Sequence changes in a minibinder against cytidylate kinase

The target is cytidylate kinase from unclassified Lachnospiraceae.

Target sequence: MKIITLSREYGAGGHSIGTEVAKRLGIEFYDKDIIAGVARESGIDESLIASKGEEISTAESIIRAITPISYDQKDLIFETERNVIIDIAKKGPCVILGRCADILLKEAGLDTLNVFLYADTASRMKRVGELIGSDNEALIQKTIKKRDHDRHSYYTYFTYQKWGDYKNYNLMLDTGALGYEKCIDIICEAAKN

Starting binder sequence: SIAEIIKKMTLEELEELAAVLVEAGPDFVPIEIFEVVMDQLAEKGGGNKPEYLVYYRMYKNDD

All structures and outcomes described here are computed, so each change in binding is a prediction and not a measurement.

(1) For the variant with L to I at position 17 and A to G at position 24, the predicted affinity holds steady. Both positions lie in binder helix 2. L17 rests against target I62 and I63, and isoleucine keeps the same partners, which suggests that this nonpolar patch accepts either branched side chain. Neither alanine nor glycine at position 24 has a lasting contact with the target. The starting design remains the template, the design on which the next round is built.

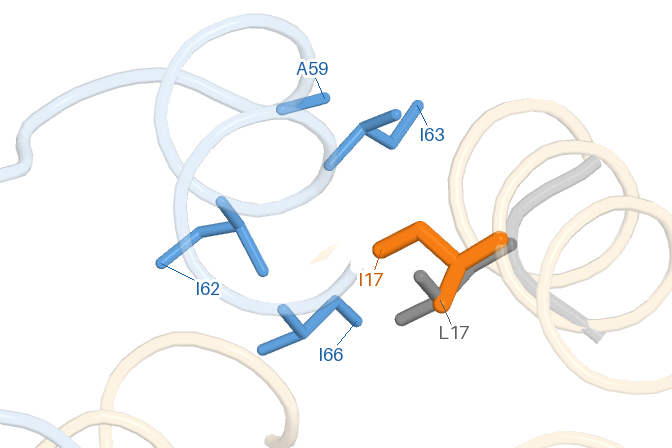
L to I at binder position 17, with the old side chain in gray, the new one in orange and target A59, I62, I63 and I66 in blue. Throughout, dashed lines are the polar contacts of just the one model drawn; some don't hold up in repeat predictions, and the text doesn't count them.

(2) Our model suggests that I to V at position 5, with E to D at position 16, has little effect on recognition of the target. In binder helix 1, valine still reaches target I62 despite being a carbon smaller. In helix 2, E16 only grazes target A59, so little seems to be lost when the shorter aspartate falls out of contact. Neither change is kept.

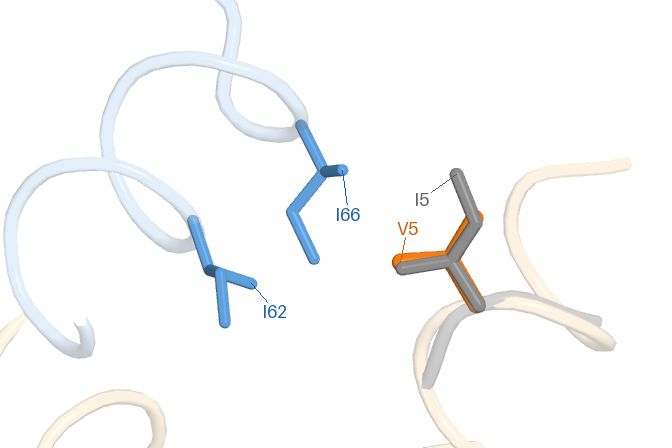
I to V at binder position 5, with the old binder laid onto the new pose, beside target I62 and I66.

(3) The takeaway for Y to Q at position 59 is that predicted binding stays about the same. Either side chain at this site in binder helix 4 only brushes target K32 and D33, so the ring appears to contribute little in this pose. Binder D62 and D63 lose their packing against target K32 and L131, respectively, without evident cost. The template is unchanged.

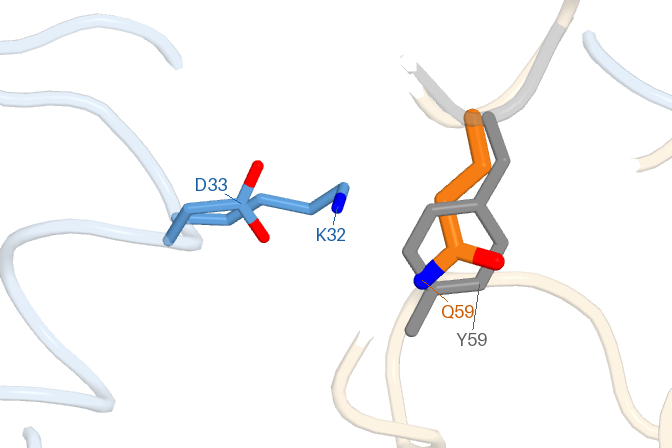
Y to Q at binder position 59, beside target K32 and D33.

(4) In silico, V to I at position 22 should raise affinity for the target. V22, in binder helix 2, has only a glancing contact with target K146, whereas I22 forms a hydrogen bond to that lysine through its backbone. An isoleucine side chain cannot make such a bond, so its effect is probably indirect, perhaps a small adjustment in how the helix sits. The change enters the template.

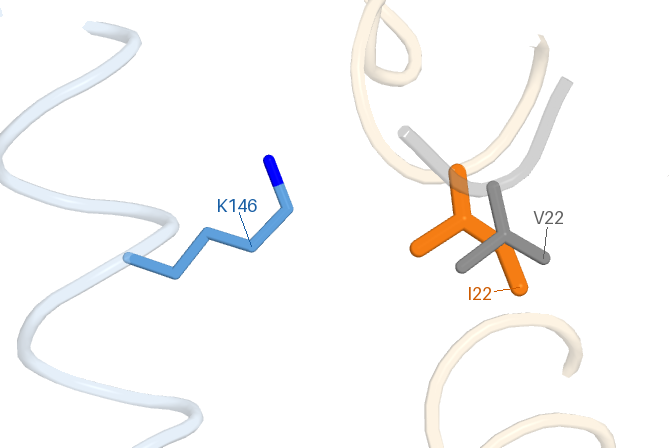
V to I at binder position 22, beside target K146.

(5) Introduced into the binder, I to K at position 22, P to D at position 30 and M to W at position 58 give a predicted affinity that is severely compromised. The variant cannot be placed reliably on the target, leaving only the old contacts as a guide. Binder M58, in helix 4, fits against target Y10, T143 and R147, where a rigid indole may be too bulky. Lysine at position 22 would bring a positive charge near target K146, while the loop residue P30 has only marginal contact with target R40 and I66. No single change can be blamed, and all are discarded.

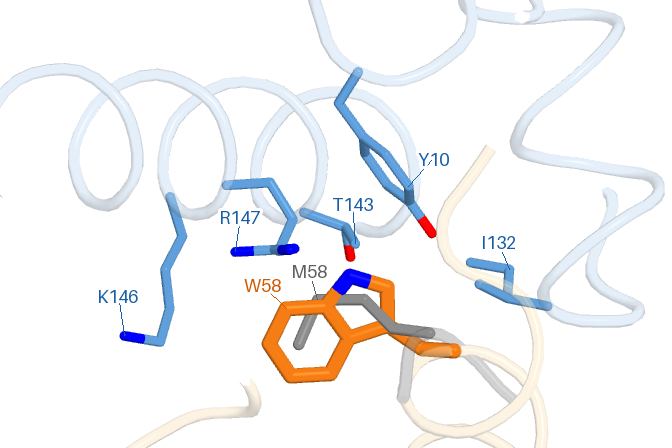
M to W at binder position 58, with target Y10, I132, T143, K146 and R147.

(6) For the variant with A to K at position 3 and P to S at position 26, the computed affinity improves. In the loop after binder helix 2, P26 lies against target R147. Serine, which offers polar groups that proline lacks, instead forms a hydrogen bond to target K32. Binder Y59 also gains a hydrogen bond to target K146 and packing against R147. Position 3, in helix 1, stays off the interface, making serine the likelier contributor, although it is not tested alone. Both changes are carried forward.

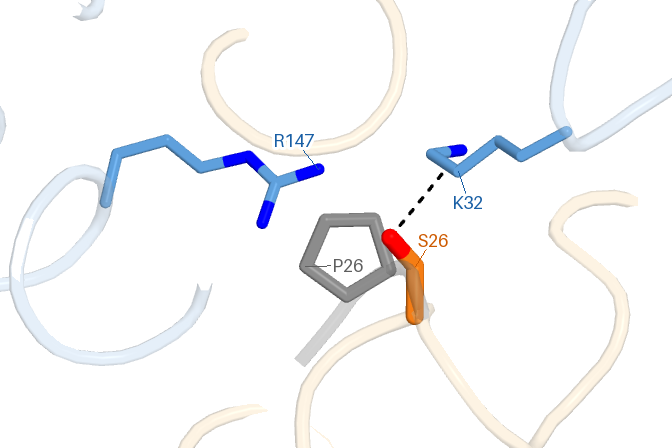
P to S at binder position 26, with target K32 and R147.

(7) Our model suggests that I to K at position 2, with K to I at position 49, enhances recognition of the target. In binder helix 1, K2 lies against target I49 and I66 as isoleucine does, presumably using the hydrocarbon part of its side chain. Binder position 49, in helix 4, has no persistent target contact in either form. Elsewhere, binder V29 meets target T67, but several contacts lapse, including the hydrogen bond from binder Y59 to target K146. The contacts do not clearly explain the gain. Both changes join the template.

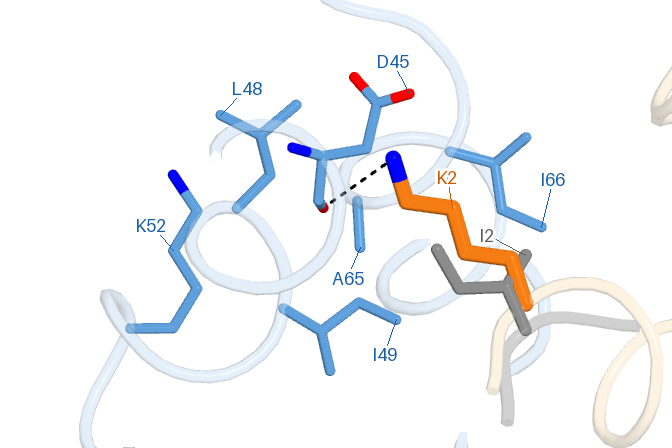
I to K at binder position 2, with target D45, L48, I49, K52, A65 and I66.

(8) This round combines E to Q at position 13, E to T at position 16, P to E at position 50 and Y to F at position 52, and the takeaway is that predicted binding improves. In binder helix 2, E16 sits close to the like charge of target E60. Threonine removes that pairing while staying against target I63, and Q13 likewise sheds a charge while keeping its contact with target A59. Binder M9 also regains contact with target I62. Relief of repulsion is a plausible cause, but positions 50 and 52, off the interface in helix 4, could act through the fold. All four changes are kept.

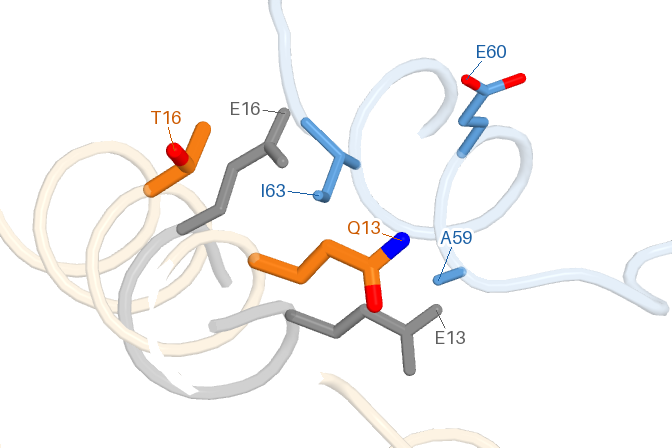
E to Q at binder position 13 and E to T at position 16, with target A59, E60 and I63.

(9) In silico, L to Y at position 17, E to W at position 23, F to E at position 28 and E to L at position 32 should sharply lower affinity for the target. The binder loop residue F28 nestles among target K74, I77, Y154 and F158. Glutamate forms a salt bridge with K74 but gives up the other, largely nonpolar, partners. In helix 3, leucine at position 32 loses the salt bridge to target R40. In helix 2, Y17 shifts from target I62 and I63 to A65 and I66, while W23 preserves a backbone hydrogen bond to target K146. The lost ring and the lost pairing with R40 may both matter. The template stands.

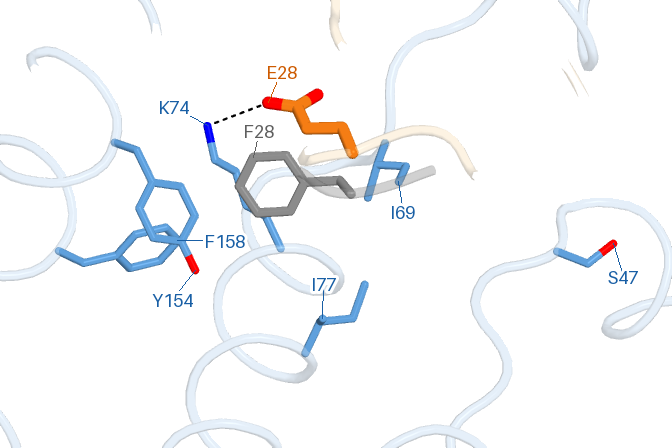
F to E at binder position 28, with target S47, I69, K74, I77, Y154 and F158.

(10) Introduced into the binder, K to S at position 8, P to A at position 30 and M to Y at position 38 give an improved modelled affinity. In the loop before binder helix 3, P30 leans on target R40, whereas alanine meets target L48, a suitable nonpolar partner for a methyl group. Binder D63 also gains a hydrogen bond to the backbone of target G14. Position 8 in helix 1 and position 38 in helix 3 remain out of regular contact, though indirect effects cannot be excluded. All three changes pass into the template.

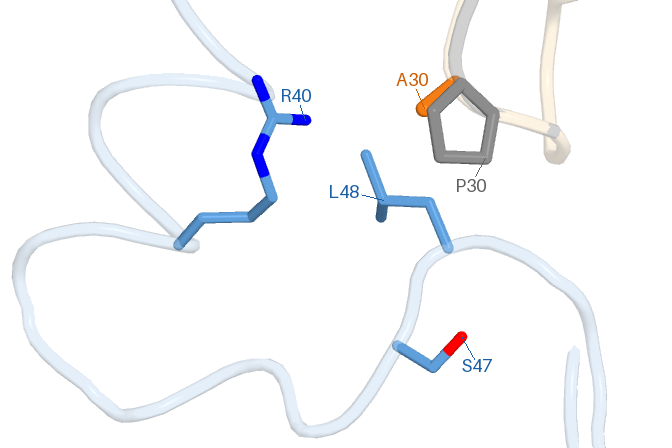
P to A at binder position 30, with target R40, S47 and L48.

(11) For the variant with A to R at position 30, R to M at position 57 and D to K at position 63, the predicted affinity declines steeply. D63, the binder's last residue, forms hydrogen bonds to the backbone of target G13, G14 and H15 and a salt bridge with R127. Backbone amides and an arginine make a natural site for an anion, and lysine is left merely resting against H15. Binder R30 trades contact with target L48 for a place beside the like-charged R40. In helix 4, M57 still touches target I132 but loses the hydrogen bond to its backbone. Each change may contribute, and none is retained.

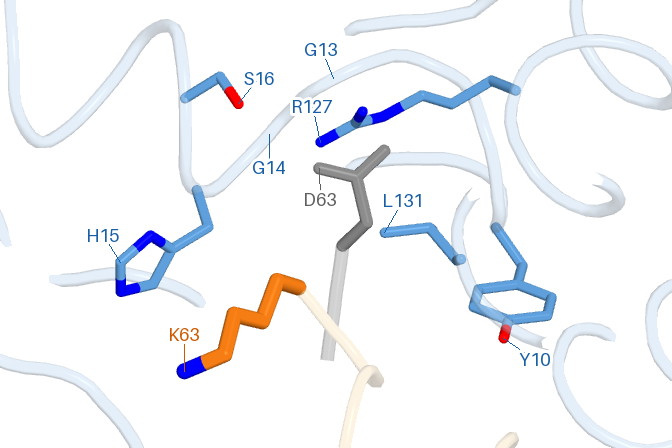
D to K at binder position 63, with target Y10, G13, G14, H15, S16, R127 and L131.

(12) Our model suggests that E to L at position 32, M to F at position 58 and D to E at position 62 together greatly hinder recognition of the target. No trustworthy structure of the complex emerges. In the template, D62 in the binder's tail forms salt bridges with target R8, R147 and R151. Glutamate keeps the charge but may be too long for this arrangement. Leucine at position 32 cannot pair with target R40, and phenylalanine at position 58 may fit less readily than flexible methionine. These possibilities cannot be separated, and the variant is set aside.

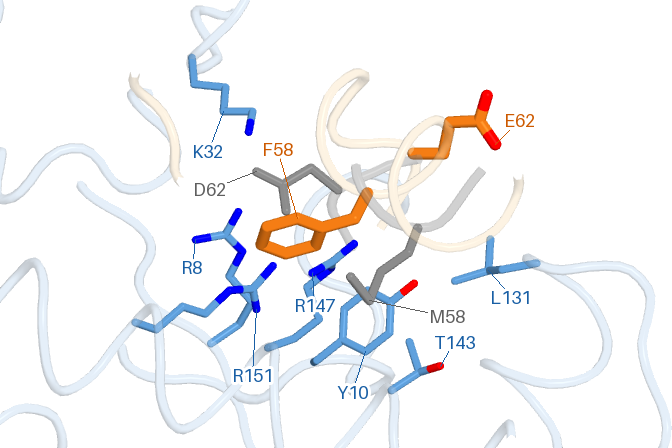
D to E at binder position 62 and M to F at position 58, with target R8, Y10, K32, L131, T143, R147 and R151.

(13) For I to L at position 5, I to L at position 22, E to S at position 32 and M to F at position 58, the takeaway is that predicted binding deteriorates greatly. The binding mode is again uncertain. In the template, binder I5 lies against target I56, S57, T58 and I62, where altered branching could matter, while I22 now only skims target K146. As in round 12, the acid facing target R40 is removed, and as in rounds 5 and 12, position 58 becomes aromatic. The recurrence casts suspicion on both changes without isolating either. The template is kept.

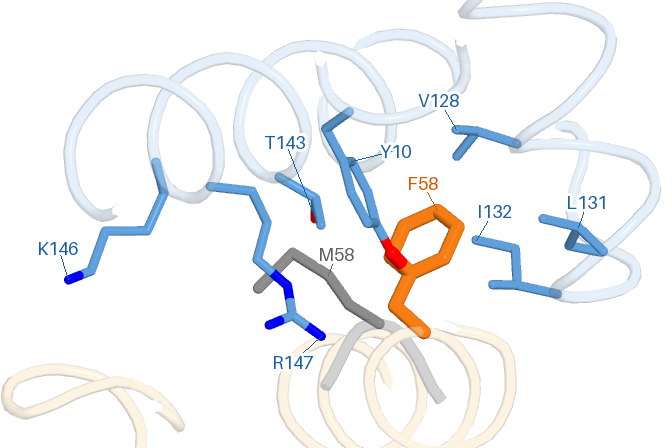
M to F at binder position 58, with target Y10, V128, L131, I132, T143, K146 and R147.

(14) In silico, A to I at position 24, with S to G at position 26, should lower affinity for the target. Binder A24 scarcely reaches target I66, and the larger isoleucine adds packing against T67 and I69. Glycine, however, loses the hydrogen bond from binder S26 to target K32 and may loosen the loop. Helix 1 contacts also shift, with binder K2 and I5 leaving target I56 and K2 pairing with target D45. The new contacts apparently fail to offset the losses, and neither change is adopted.

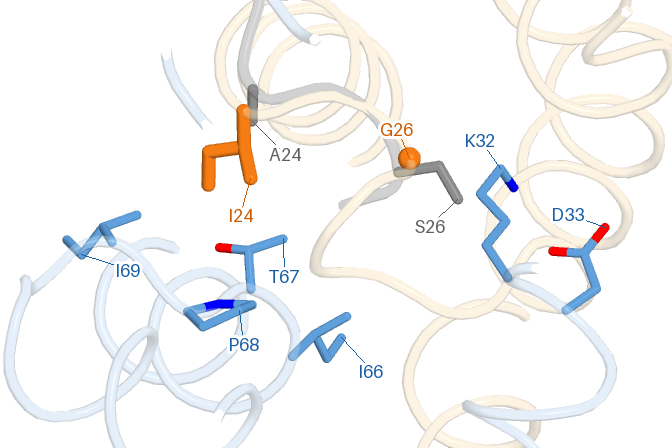
A to I at binder position 24 and S to G at position 26, with target K32, D33, I66, T67, P68 and I69.

(15) Introduced into the binder, I to V at position 5, Q to R at position 13, E to D at position 23 and D to I at position 63 give an expected affinity that is heavily compromised. The complex is too uncertain for new contacts to be read. Isoleucine at position 63 cannot reproduce the aspartate's bonds to the target G13 to H15 backbone or to R127, making it a likely cause, in line with round 11. Valine at position 5 is tolerated in round 2, although on an earlier template. The helix 2 changes could also disturb contacts with target A59 and K146. Nothing is carried forward.

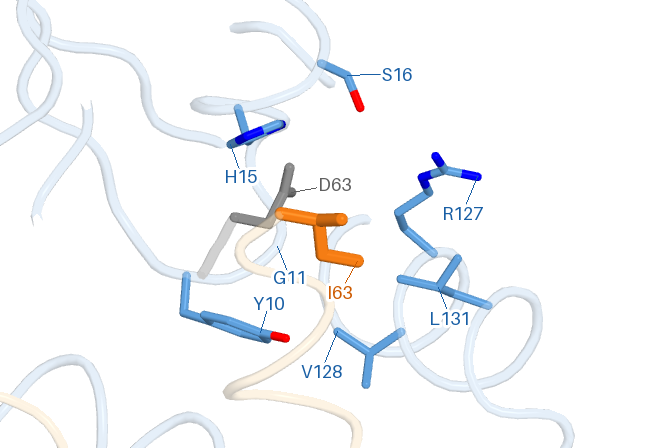
D to I at binder position 63, with target Y10, G11, H15, S16, R127, V128 and L131.

(16) For the variant with I to L at position 22, F to L at position 28 and R to Q at position 57, the computed affinity falls sharply. Binder L28 keeps contact with target K74, I77 and F158 but loses I69 and Y154, suggesting that this pocket needs the breadth of a ring as well as nonpolar character. Q57 stays against target I132 without the hydrogen bond to its backbone, and position 22 remains at the fringe of target K146. Among other shifts, binder D63 loses its salt bridge with target R127. The cost cannot be assigned to one change, and the template stays.

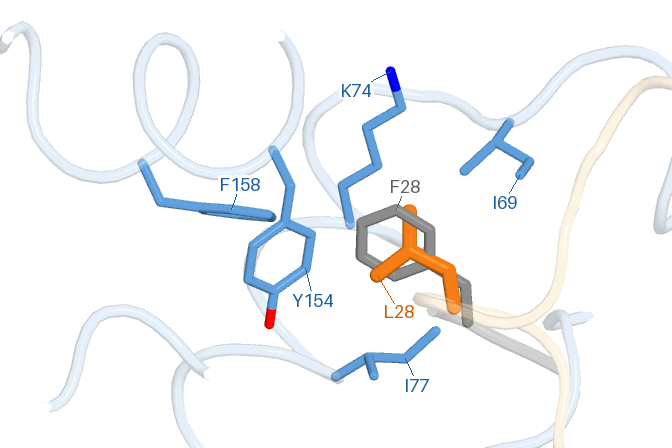
F to L at binder position 28, with target I69, K74, I77, Y154 and F158.

The best design overall is the template from round 10, which accumulates the changes of rounds 4, 6, 7, 8 and 10. It is predicted to bind far better than the starting design, and its interface is modelled with confidence.

Final binder sequence: SKKEIIKSMTLEQLETLAAVLIEAGSDFVAIEIFEVVYDQLAEKGGGNIEEFLVYYRMYKNDD

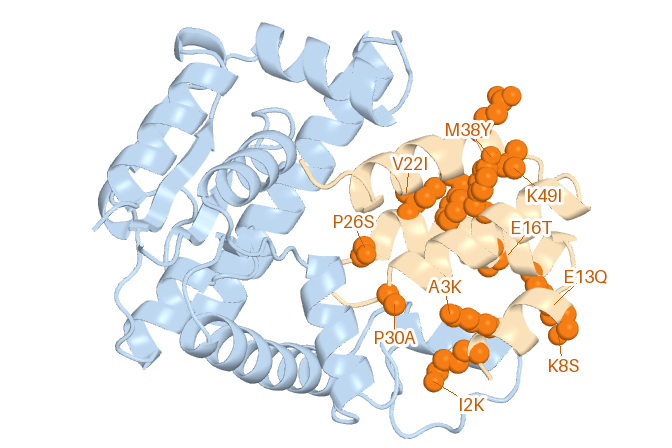
The whole final complex, with the target in pale blue, the binder in pale orange and the side chains that differ from the start as orange spheres.

Against this target, the predictions favor a binder that sets acidic side chains against the target's arginines. Binder D62 pairs with target R8, R147 and R151, and binder D63 with target R127 and the G13 to H15 backbone. Binder E32 pairs with target R40, and binder D27, which is never varied, with target R99 and R147. Around these, the predictions favor phenylalanine at binder position 28 for the pocket lined by target I69, I77, Y154 and F158, and flexible methionine at position 58. They also favor serine at 26 and arginine at 57, which form hydrogen bonds to target K32 and the I132 backbone, respectively. Branched nonpolar side chains at binder positions 5 and 17 cover the patch around target I62, with neutral polar residues at 13 and 16 alongside. Position 30 suits a small side chain, and isoleucine is preferred to valine at 22.

The predictions disfavor designs that remove the acid at binder position 32 or 63, lengthen it at 62, replace the ring at 28 or the arginine at 57, or put an aromatic residue at 58 or glycine at 26. Like charges facing target R40 or E60 also appear best avoided. Apart from the preference at position 22, these trends come from changes made in combination, so the share owed to each position remains an inference.